# Nanobody designs against a GntR family transcriptional regulator

The target is a GntR family transcriptional regulator from Actinomycetes.

Target sequence: MSLAIRIRDEDPTPPYEQLRAQIATAIVTGQLATGTRIPPVRQLARDLGVATGTVARAYKELEQAGLVSTGRGAGTRVTGTASTTSPDPLDALAEDFVARARALGSPDEAIREAVTSQLT

Starting nanobody, numbered sequentially along the chain: QVQLQESGGGLVQPGGSLRLSCAASGFTNPFDADNWVRQAPGEGREWVSSILGYNGKPYYADSVKGRFTIARDNVKNTLYLLMDSLKSDDTAVYYCARLQGFDRGDPSYYASWGQGTQVTVSS

Structure prediction before any mutation:
């Protein structure tokens, strides 16, 4: 049984958070592989017996976390942990690392040395 | 891509029972529905039953409701259709199919299909 989703009314956790957490866990544990299409909001809401706003909020939070993305005409799909805007993951990682290192006050020479020392 | 293989068809008298099986192998999307679809001679394809793996909820066409039972064995990766109280109108080739999509609009373009198994109900 690879995936099961249950929303419980007696659980004090809000339904949208129950749904978000179960999908997020399935993504990070590999039950939902990168590229897997997930249902449209209205269909999942009907299938689970919850309000469409519940599913819409869960999907929005998953997209904000970079776990899913929505393409025009392609529907909503599982994505990796990469930024939602960049198709080049190495460049995105480097840009983020350099920005954070500069925010710490590191000069460029120290940033370059830090990366170089990890490669040896 | 999923590969599907049906079995369990045959000749049965009205009022009889059959159990169809569909073995699946290859990649599957856990959100796709598993389906039984039938095609009688000279007719279009008719949806019979679906089951959603992630909530276990079955769905039936009105023509088979109360007589047919869909089930899935996730350990064996096998879909079943238990057919009771069979009628001559149930005579058809039965296919298992996976729809890529969610029954909104026409998702049939991305469906994977088995080869079919013949069910014949005759007196």
């Amino acid at each position: 049984m690879s995936l099961a989703i249950r929303i419980r009314d007696e659980d004090p956790t809000p339904p949208y958070e129950q749904l978000r957490a179960q999908i997020a866990t399935a993504i990070v544990t590999g039950q939902l592989a990168t590229g897997t299409r997930i249902p449209p909001v209205r269909q999942l809401a009907r299938d689970l017996g919850v309000a469409t706003g519940t599913v819409a909020r869960a999907y929005k939070e998953l997209e904000q976390a970079g776990l899913v993305s929505t393409g025009r005409g392609a529907g909503t799909r599982v994505t990796g942990t990469a930024s939602t805007t960049s198709p080049d993951p190495l460049d995105a990682l480097a840009e983020d690392f350099v920005a954070r290192a500069r925010a710490l006050g590191s000069p460029d020479e120290a940033i370059r040395e830090a990366v170089t020392s990890q490669l040896t | 891509q999923v590969q599907l293989q049906e079995s369990g068809g045959g000749l049965v008298q009205p009022g009889g029972s059959l159990r169809l099986s569909c073995a699946a192998s290859g990649f599957t999307n856990p959100f796709d529905a598993d389906n039984w679809v039938r095609q009688a001679p000279g007719e279009g394809r008719e949806w019979v039953s679906s089951i959603l793996g992630y909530n276990g909820k079955p769905y039936y066409a009105d023509s088979v409701k109360g007589r047919f039972t869909i089930a899935r064995d996730n350990v064996k990766n096998t879909l079943y259709l238990l057919m009771d109280s069979l009628k001559s109108d149930d005579t058809a080739v039965y296919y298992c199919a996976r729809l890529q999509g969610f029954d909104r609009g026409d998702p049939s373009y991305y469906a994977s299909w088995g080869q079919g198994t013949q069910v014949t109900v005759s007196s």

All structures and binding effects here are computed predictions, and none is an experimental measurement.

## CDR1 and the target's L3 and L32

The first design makes the replacement P30L in CDR1, where the proline rests against target L3 and L32. With this replacement, the binder is predicted to bind less strongly than the start. The model cannot place the variant reliably, so no contacts explain the loss, and the start is kept.

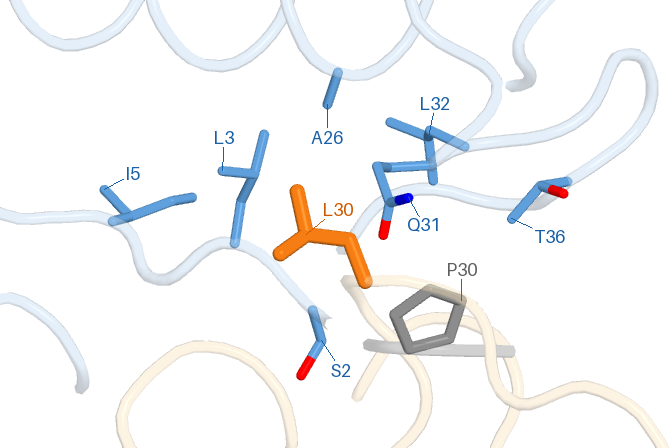
P30L near target L3, I5 and L32, with the old side chain in gray, the new one in orange and target residues in blue. Each close-up shows one of several predicted models, with close polar atoms joined by dashes; the discussion ignores those that don't recur across predictions.

The next design pairs P30S with F31V. Beside the proline, the binder's F31 lies against target L3, I5, L32, I38 and P39. The pair should come out behind the start in predicted binding. Its position on the target is uncertain. Serine and valine may cover this nonpolar surface poorly, though their effects cannot be separated.

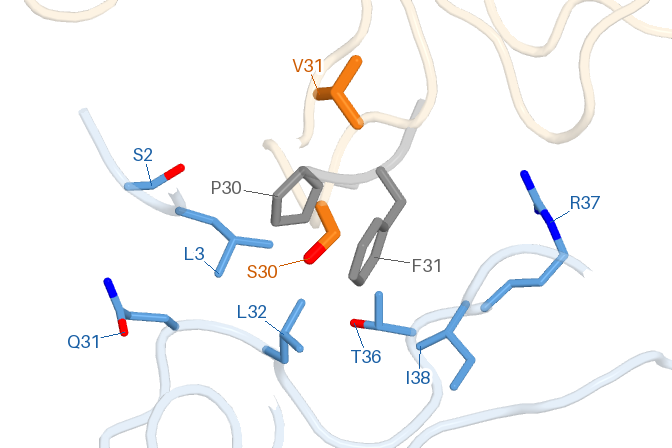
P30S and F31V laid onto the earlier pose, near target L3, L32 and I38.

## CDR2 and CDR3 along the target's R37 to L48

G53I in CDR2 comes with Q100T in CDR3. The glycine only grazes target L3, and the glutamine only grazes target R37. Together the replacements weaken predicted binding relative to the start. No dependable complex emerges, and such faint original contacts do little to explain why.

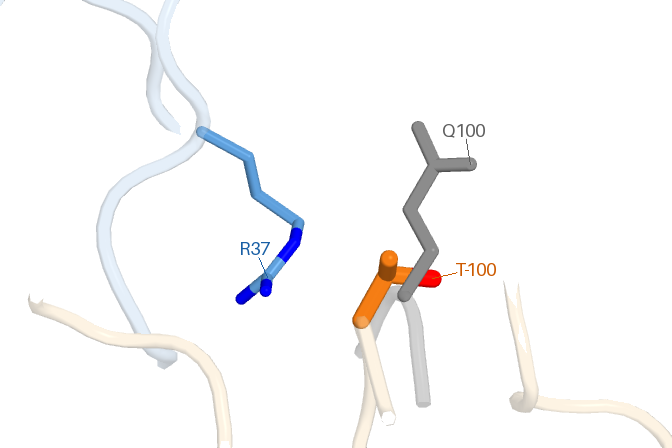
Q100T beside target R37.

R104Y replaces a CDR3 arginine that just brushes target Q43. In this model, it appears to leave the binder better at binding the target, and this becomes the best design so far. The tyrosine hydrogen-bonds to target Q43 and D47. Binder K57 now meets target D47 and bonds to the backbone of target R46, while binder Y54 loses its hydrogen bond to that aspartate. A neutral ring with a hydroxyl probably suits this polar helix better than a positive charge near the target's R46.

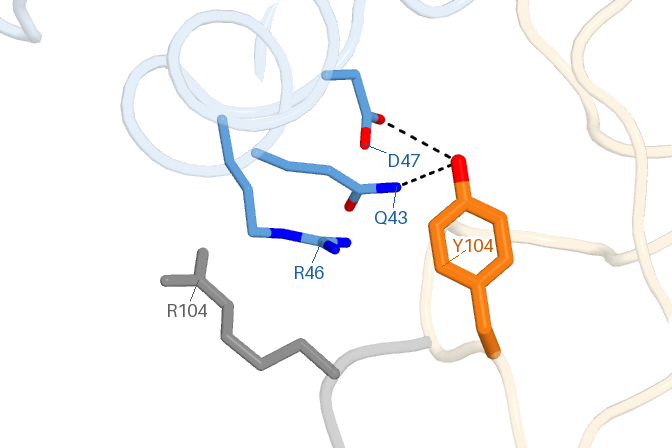
R104Y near target Q43, R46 and D47, with the old binder laid onto the new pose.

Y54W and Y104W then exchange two tyrosines for tryptophans. Binder Y54 sits against target L3, I5, L44 and L48 and shares a backbone hydrogen bond with I5, while binder Y104 bonds to target Q43 and D47. The model says the pair greatly weakens the interface compared with the best design so far. It finds no reliable bound arrangement. Losing the hydroxyl at position 104 is a plausible cause, but this design does not isolate it.

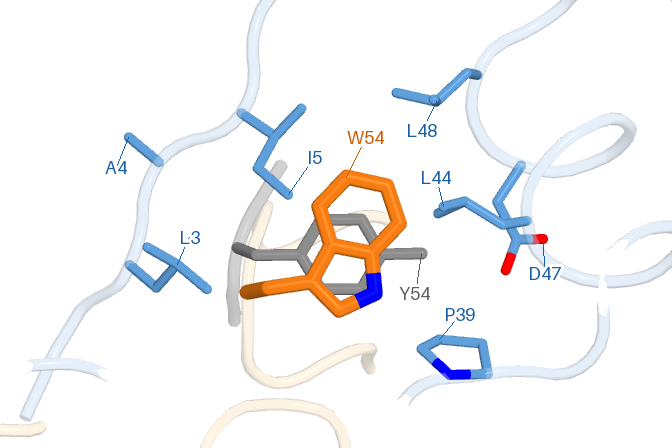
Y54W among target L3, I5, L44 and L48.

## CDR1 and CDR3 around the target's nonpolar patch and R37

P30L is now combined with F102G in the design carrying Y104. The proline touches target L3 and L32. The phenylalanine covers target R37, I38, P39, P40 and Q43, and its backbone bonds to Q43. It seems from the model that the pair is favorable to binding, and both replacements are carried forward.

Binder L30 reaches target L3, A4, I5, A26 and L32, and forms a backbone hydrogen bond with target Q31. Binder G102 pairs backbone to backbone with target R37. Binder F31 gains target I23 and L44, and binder Y54 regains its bond to target D47. Both rings leave target L3, and binder N29 loses its bond to the backbone of target R37. Since P30L alone fared worse in the start, its value seems to depend on its surroundings. Removing the ring at 102 may let both loops settle closer, although Y104 is also new since that attempt.

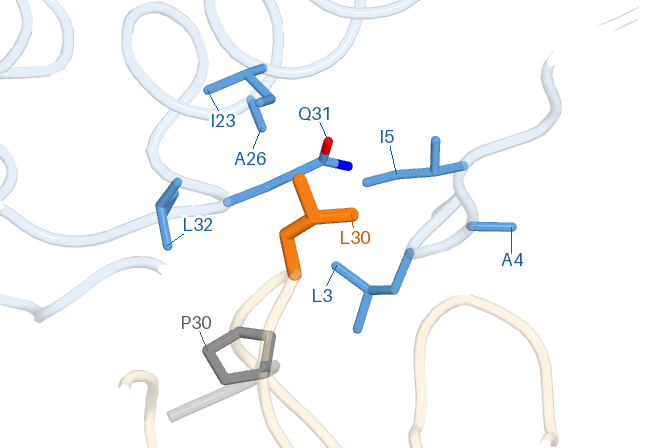
P30L among target L3, A4, I5, A26, Q31 and L32.

The next replacements are F31Y and Y59K. Binder F31 is now surrounded by target I5, I23, L32, I38, P39 and L44, and binder Y59 leans on target D47 and hydrogen-bonds to it. Edited this way, the binder is expected to bind far less strongly than the best design so far. The model gives no trustworthy placement. Burying a hydroxyl among nonpolar side chains could be costly, though the lysine may contribute too.

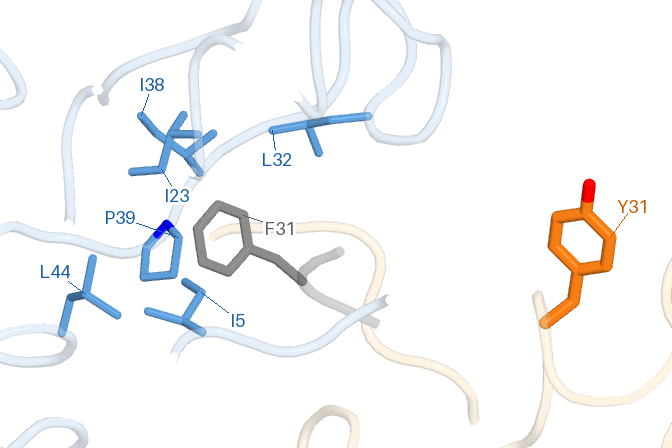
F31Y laid onto the earlier pose, among target I5, I23, L32, I38, P39 and L44.

G101A and G102L add side chains to two CDR3 glycines. The first lightly touches target T36 and R37, and the second holds the backbone bond with R37. In the predictions, this design comes out far behind the best design so far. Its bound structure is unresolved. The loop may need glycine's small size or flexibility at one or both positions to approach the target backbone.

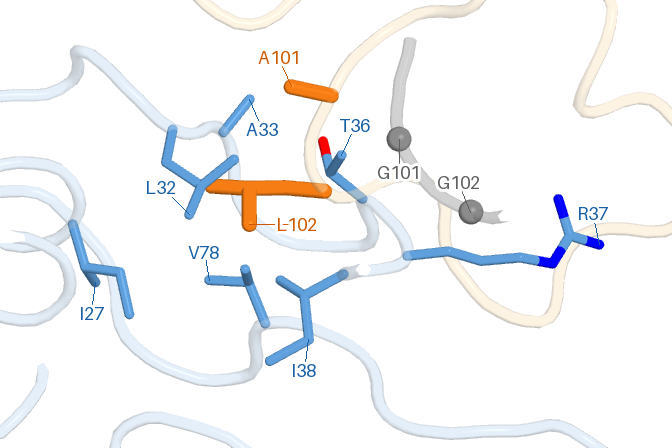
G101A and G102L laid onto the earlier pose, near target T36, R37 and I38.

F31Y is next paired with Y104H. Binder F31 occupies the nonpolar patch, while binder Y104 lies against target Q43 and D47 and hydrogen-bonds to target R46 and D47. The pair sharply weakens predicted binding, and the model cannot settle on a complex. Both designs containing F31Y fare badly, which casts suspicion on the added hydroxyl, but neither tests it alone. Histidine may also be too short to reach the tyrosine's partners.

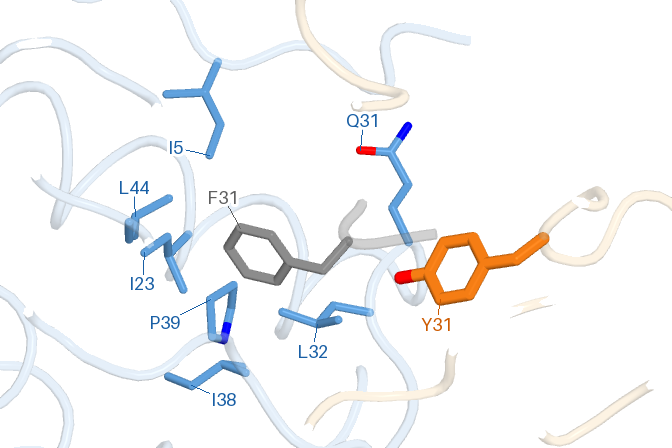
F31Y laid onto the earlier pose, near target I23, L32, I38 and L44.

## CDR2 and the target's D47

Y54M and Y59N replace two CDR2 tyrosines. Binder Y54 contacts target A4, I5, L44 and L48, with hydrogen bonds to target D47 and the I5 backbone. Binder Y59 touches and bonds to the same aspartate. In this model, the pair appears to leave the binder better at binding, and both replacements join the best design so far.

Binder M54 keeps the backbone bond and the contacts with target L44 and L48, and binder N59 keeps a hydrogen bond to target D47. Binder K57 now rests against that aspartate and forms a salt bridge with it. The slimmer side chains may give the lysine room, though neither can be credited separately.

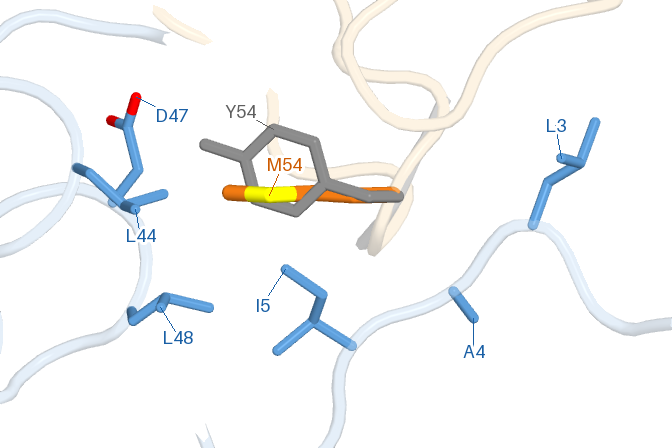
Y54M near target I5, L44, D47 and L48.

N59Y restores one tyrosine, alongside A111D in CDR3. Binder N59 bonds to target D47, and binder A111 has no lasting contact with the target. The model says the pair weakens the interface. The tyrosine again touches and bonds to target D47, but binder K57 loses its salt bridge. Binder D111 forms a new one with target R37, which also bonds to the backbones of binder G101 and Y109. The added bonds may not repay the lost charge pair and the cost of stripping water from the new aspartate.

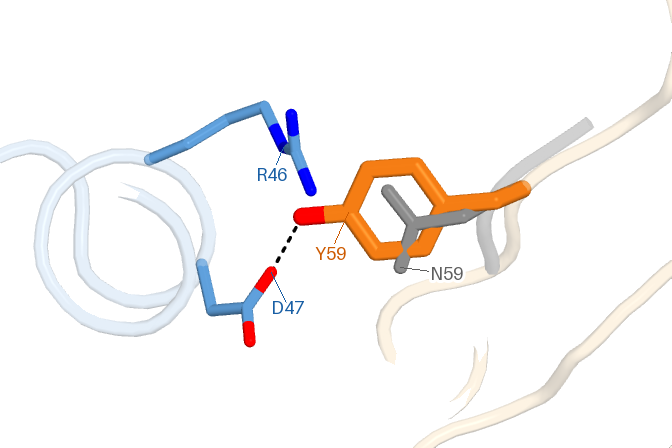
N59Y beside target R46 and D47.

## The CDR1 edge and the target's Q31 to R37

N29L is combined with G102F. Binder N29 only skims target L3, Q31, L32 and A33, while binder G102 bonds to the backbone of target R37. Placed in the best design so far, the pair seems highly unfavorable to predicted binding. No convincing complex is found. As in the first design, binder L30 and F102 occur together and may be incompatible, although N29L could also be responsible.

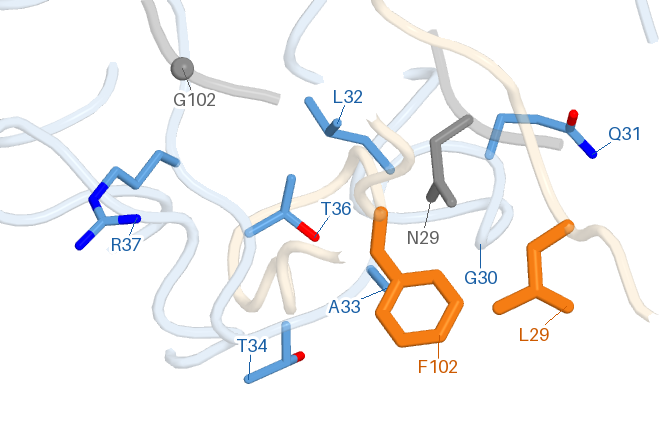
N29L and G102F laid onto the earlier pose, near target Q31, L32, T36 and R37.

N29S and L30I alter that lightly engaged asparagine and its neighbor. Binder L30 contacts target L3, A4, I5, A26 and L32 and bonds to the backbone of target Q31. With these replacements, the binder is predicted to bind far less strongly. The serine remains peripheral. The isoleucine keeps target L3, I5 and L32 but loses A4, A26 and the backbone bond. Branching close to the backbone may spoil the fit, though the serine's share is unknown.

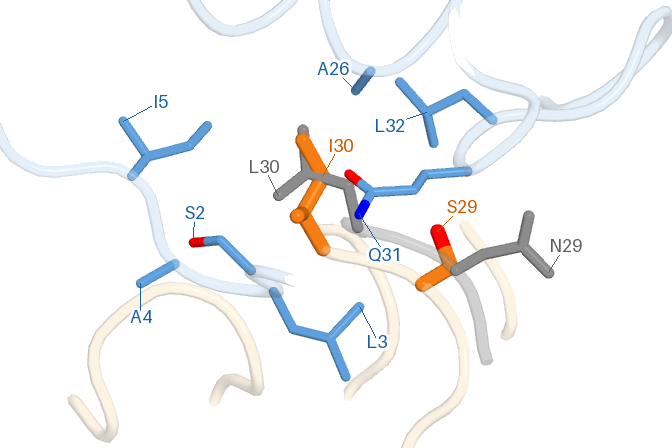
N29S and L30I near target L3, A4, I5, A26, Q31 and L32.

## Binder positions 54 and 104 on the target helix

Y104R returns arginine to the place where tyrosine lies against target Q43 and D47 and hydrogen-bonds to D47. This design should come out far behind the best design so far in computed binding. The arginine touches target Q43, bonds to it through the backbone and forms a salt bridge with target D47, but sits near the positive target R46. Binder K57 loses its salt bridge, and binder L30 and G102 lose their backbone bonds. Charge repulsion and competition for the aspartate may shift the whole binder.

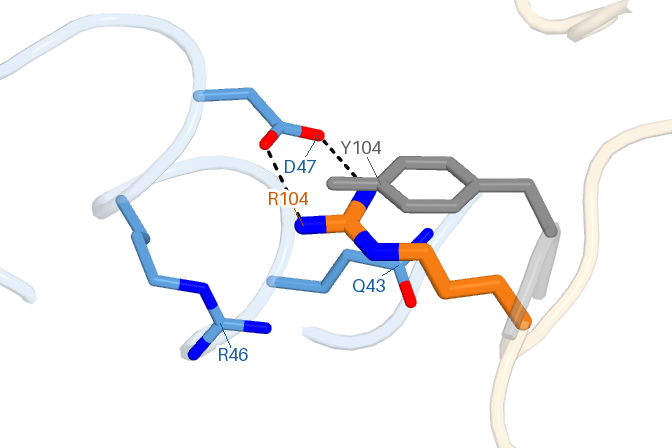
Y104R near target Q43, R46 and D47.

M54W enlarges the residue that touches target L44 and L48 and bonds to the backbone of target I5. The replacement leaves predicted binding about unchanged, so methionine stays. Tryptophan contacts target I5, L44, D47 and L48 but lacks the backbone bond. Binder N55 also loses its bond to the backbone of target D47, and binder K57 no longer nestles against that residue. The broader contact may offset these losses. This tolerance hints that Y104W hurt the earlier double-tryptophan design, although the surrounding sequence differed.

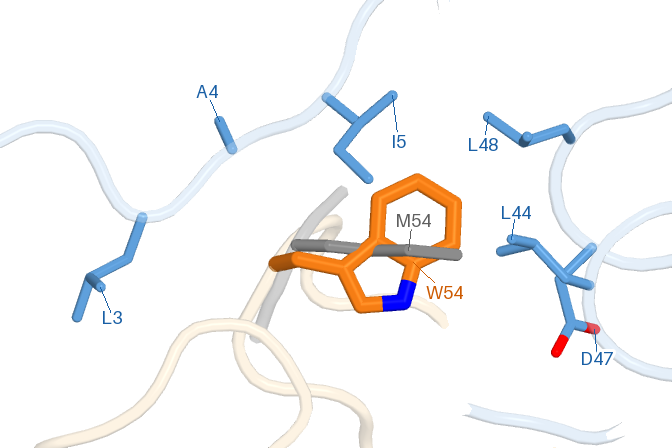
M54W among target I5, L44, D47 and L48.

N29S and Y104R are tried together. The asparagine skims target L3 and Q31 to A33, and the tyrosine engages target Q43 and D47. In this model, the pair appears to leave the binder much worse at binding than the best design so far. The serine makes only glancing contact with target S2, Q31 and L32. The arginine again sits near target R46, and the same salt bridge and backbone bonds disappear as with Y104R alone, so it probably suffices to explain the loss.

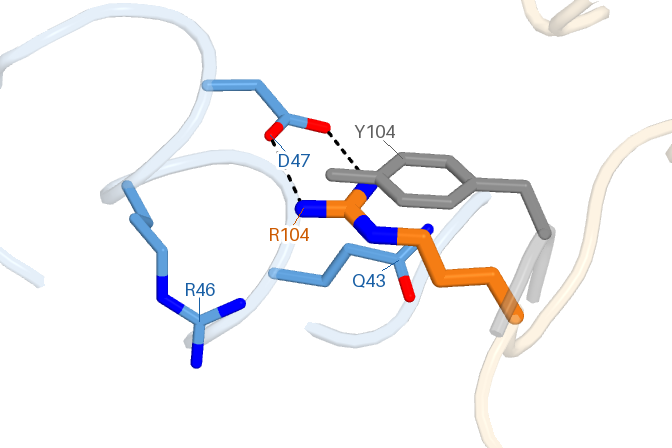
Y104R, in the design with N29S, beside target Q43, R46 and D47.

## The whole interface

The best design overall carries P30L, Y54M, Y59N, F102G and R104Y. It is predicted to bind far better than the start, and the model is confident of its interface.

Final sequence: QVQLQESGGGLVQPGGSLRLSCAASGFTNLFDADNWVRQAPGEGREWVSSILGMNGKPNYADSVKGRFTIARDNVKNTLYLLMDSLKSDDTAVYYCARLQGGDYGDPSYYASWGQGTQVTVSS

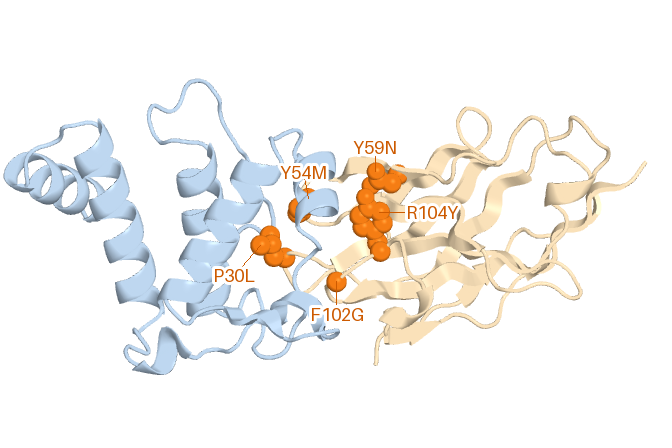
The final complex, with the target in pale blue, the binder in pale orange and side chains that differ from the start as orange spheres.

On the target's nonpolar patch around I5, I23, A26 and L32, the predictions favor leucine at binder position 30 and phenylalanine at 31. The leucine is favored only in designs that also have glycine at 102, and these two positions form backbone bonds with target Q31 and R37, respectively. Nearby, binder Y109 rests on target R37, and binder D103 touches target P40 and bonds to Q43.

Around target D47, the predictions favor a polar network of binder Y104, K57, N59 and N55, with binder L52 alongside. Position 54 appears to want a largely nonpolar side chain against target L44 and L48, and methionine and tryptophan serve about equally.

The clearest thing to avoid is arginine at 104, close to target R46. On the less direct evidence of paired replacements, the predictions also disfavor tyrosine or valine at 31, isoleucine at 30, tryptophan or histidine at 104, and bulky side chains at 102 when 30 is leucine. A new salt bridge does not ensure better predicted binding, since both D111 and R104 form one in designs that lose the bridge between binder K57 and target D47 and fall behind.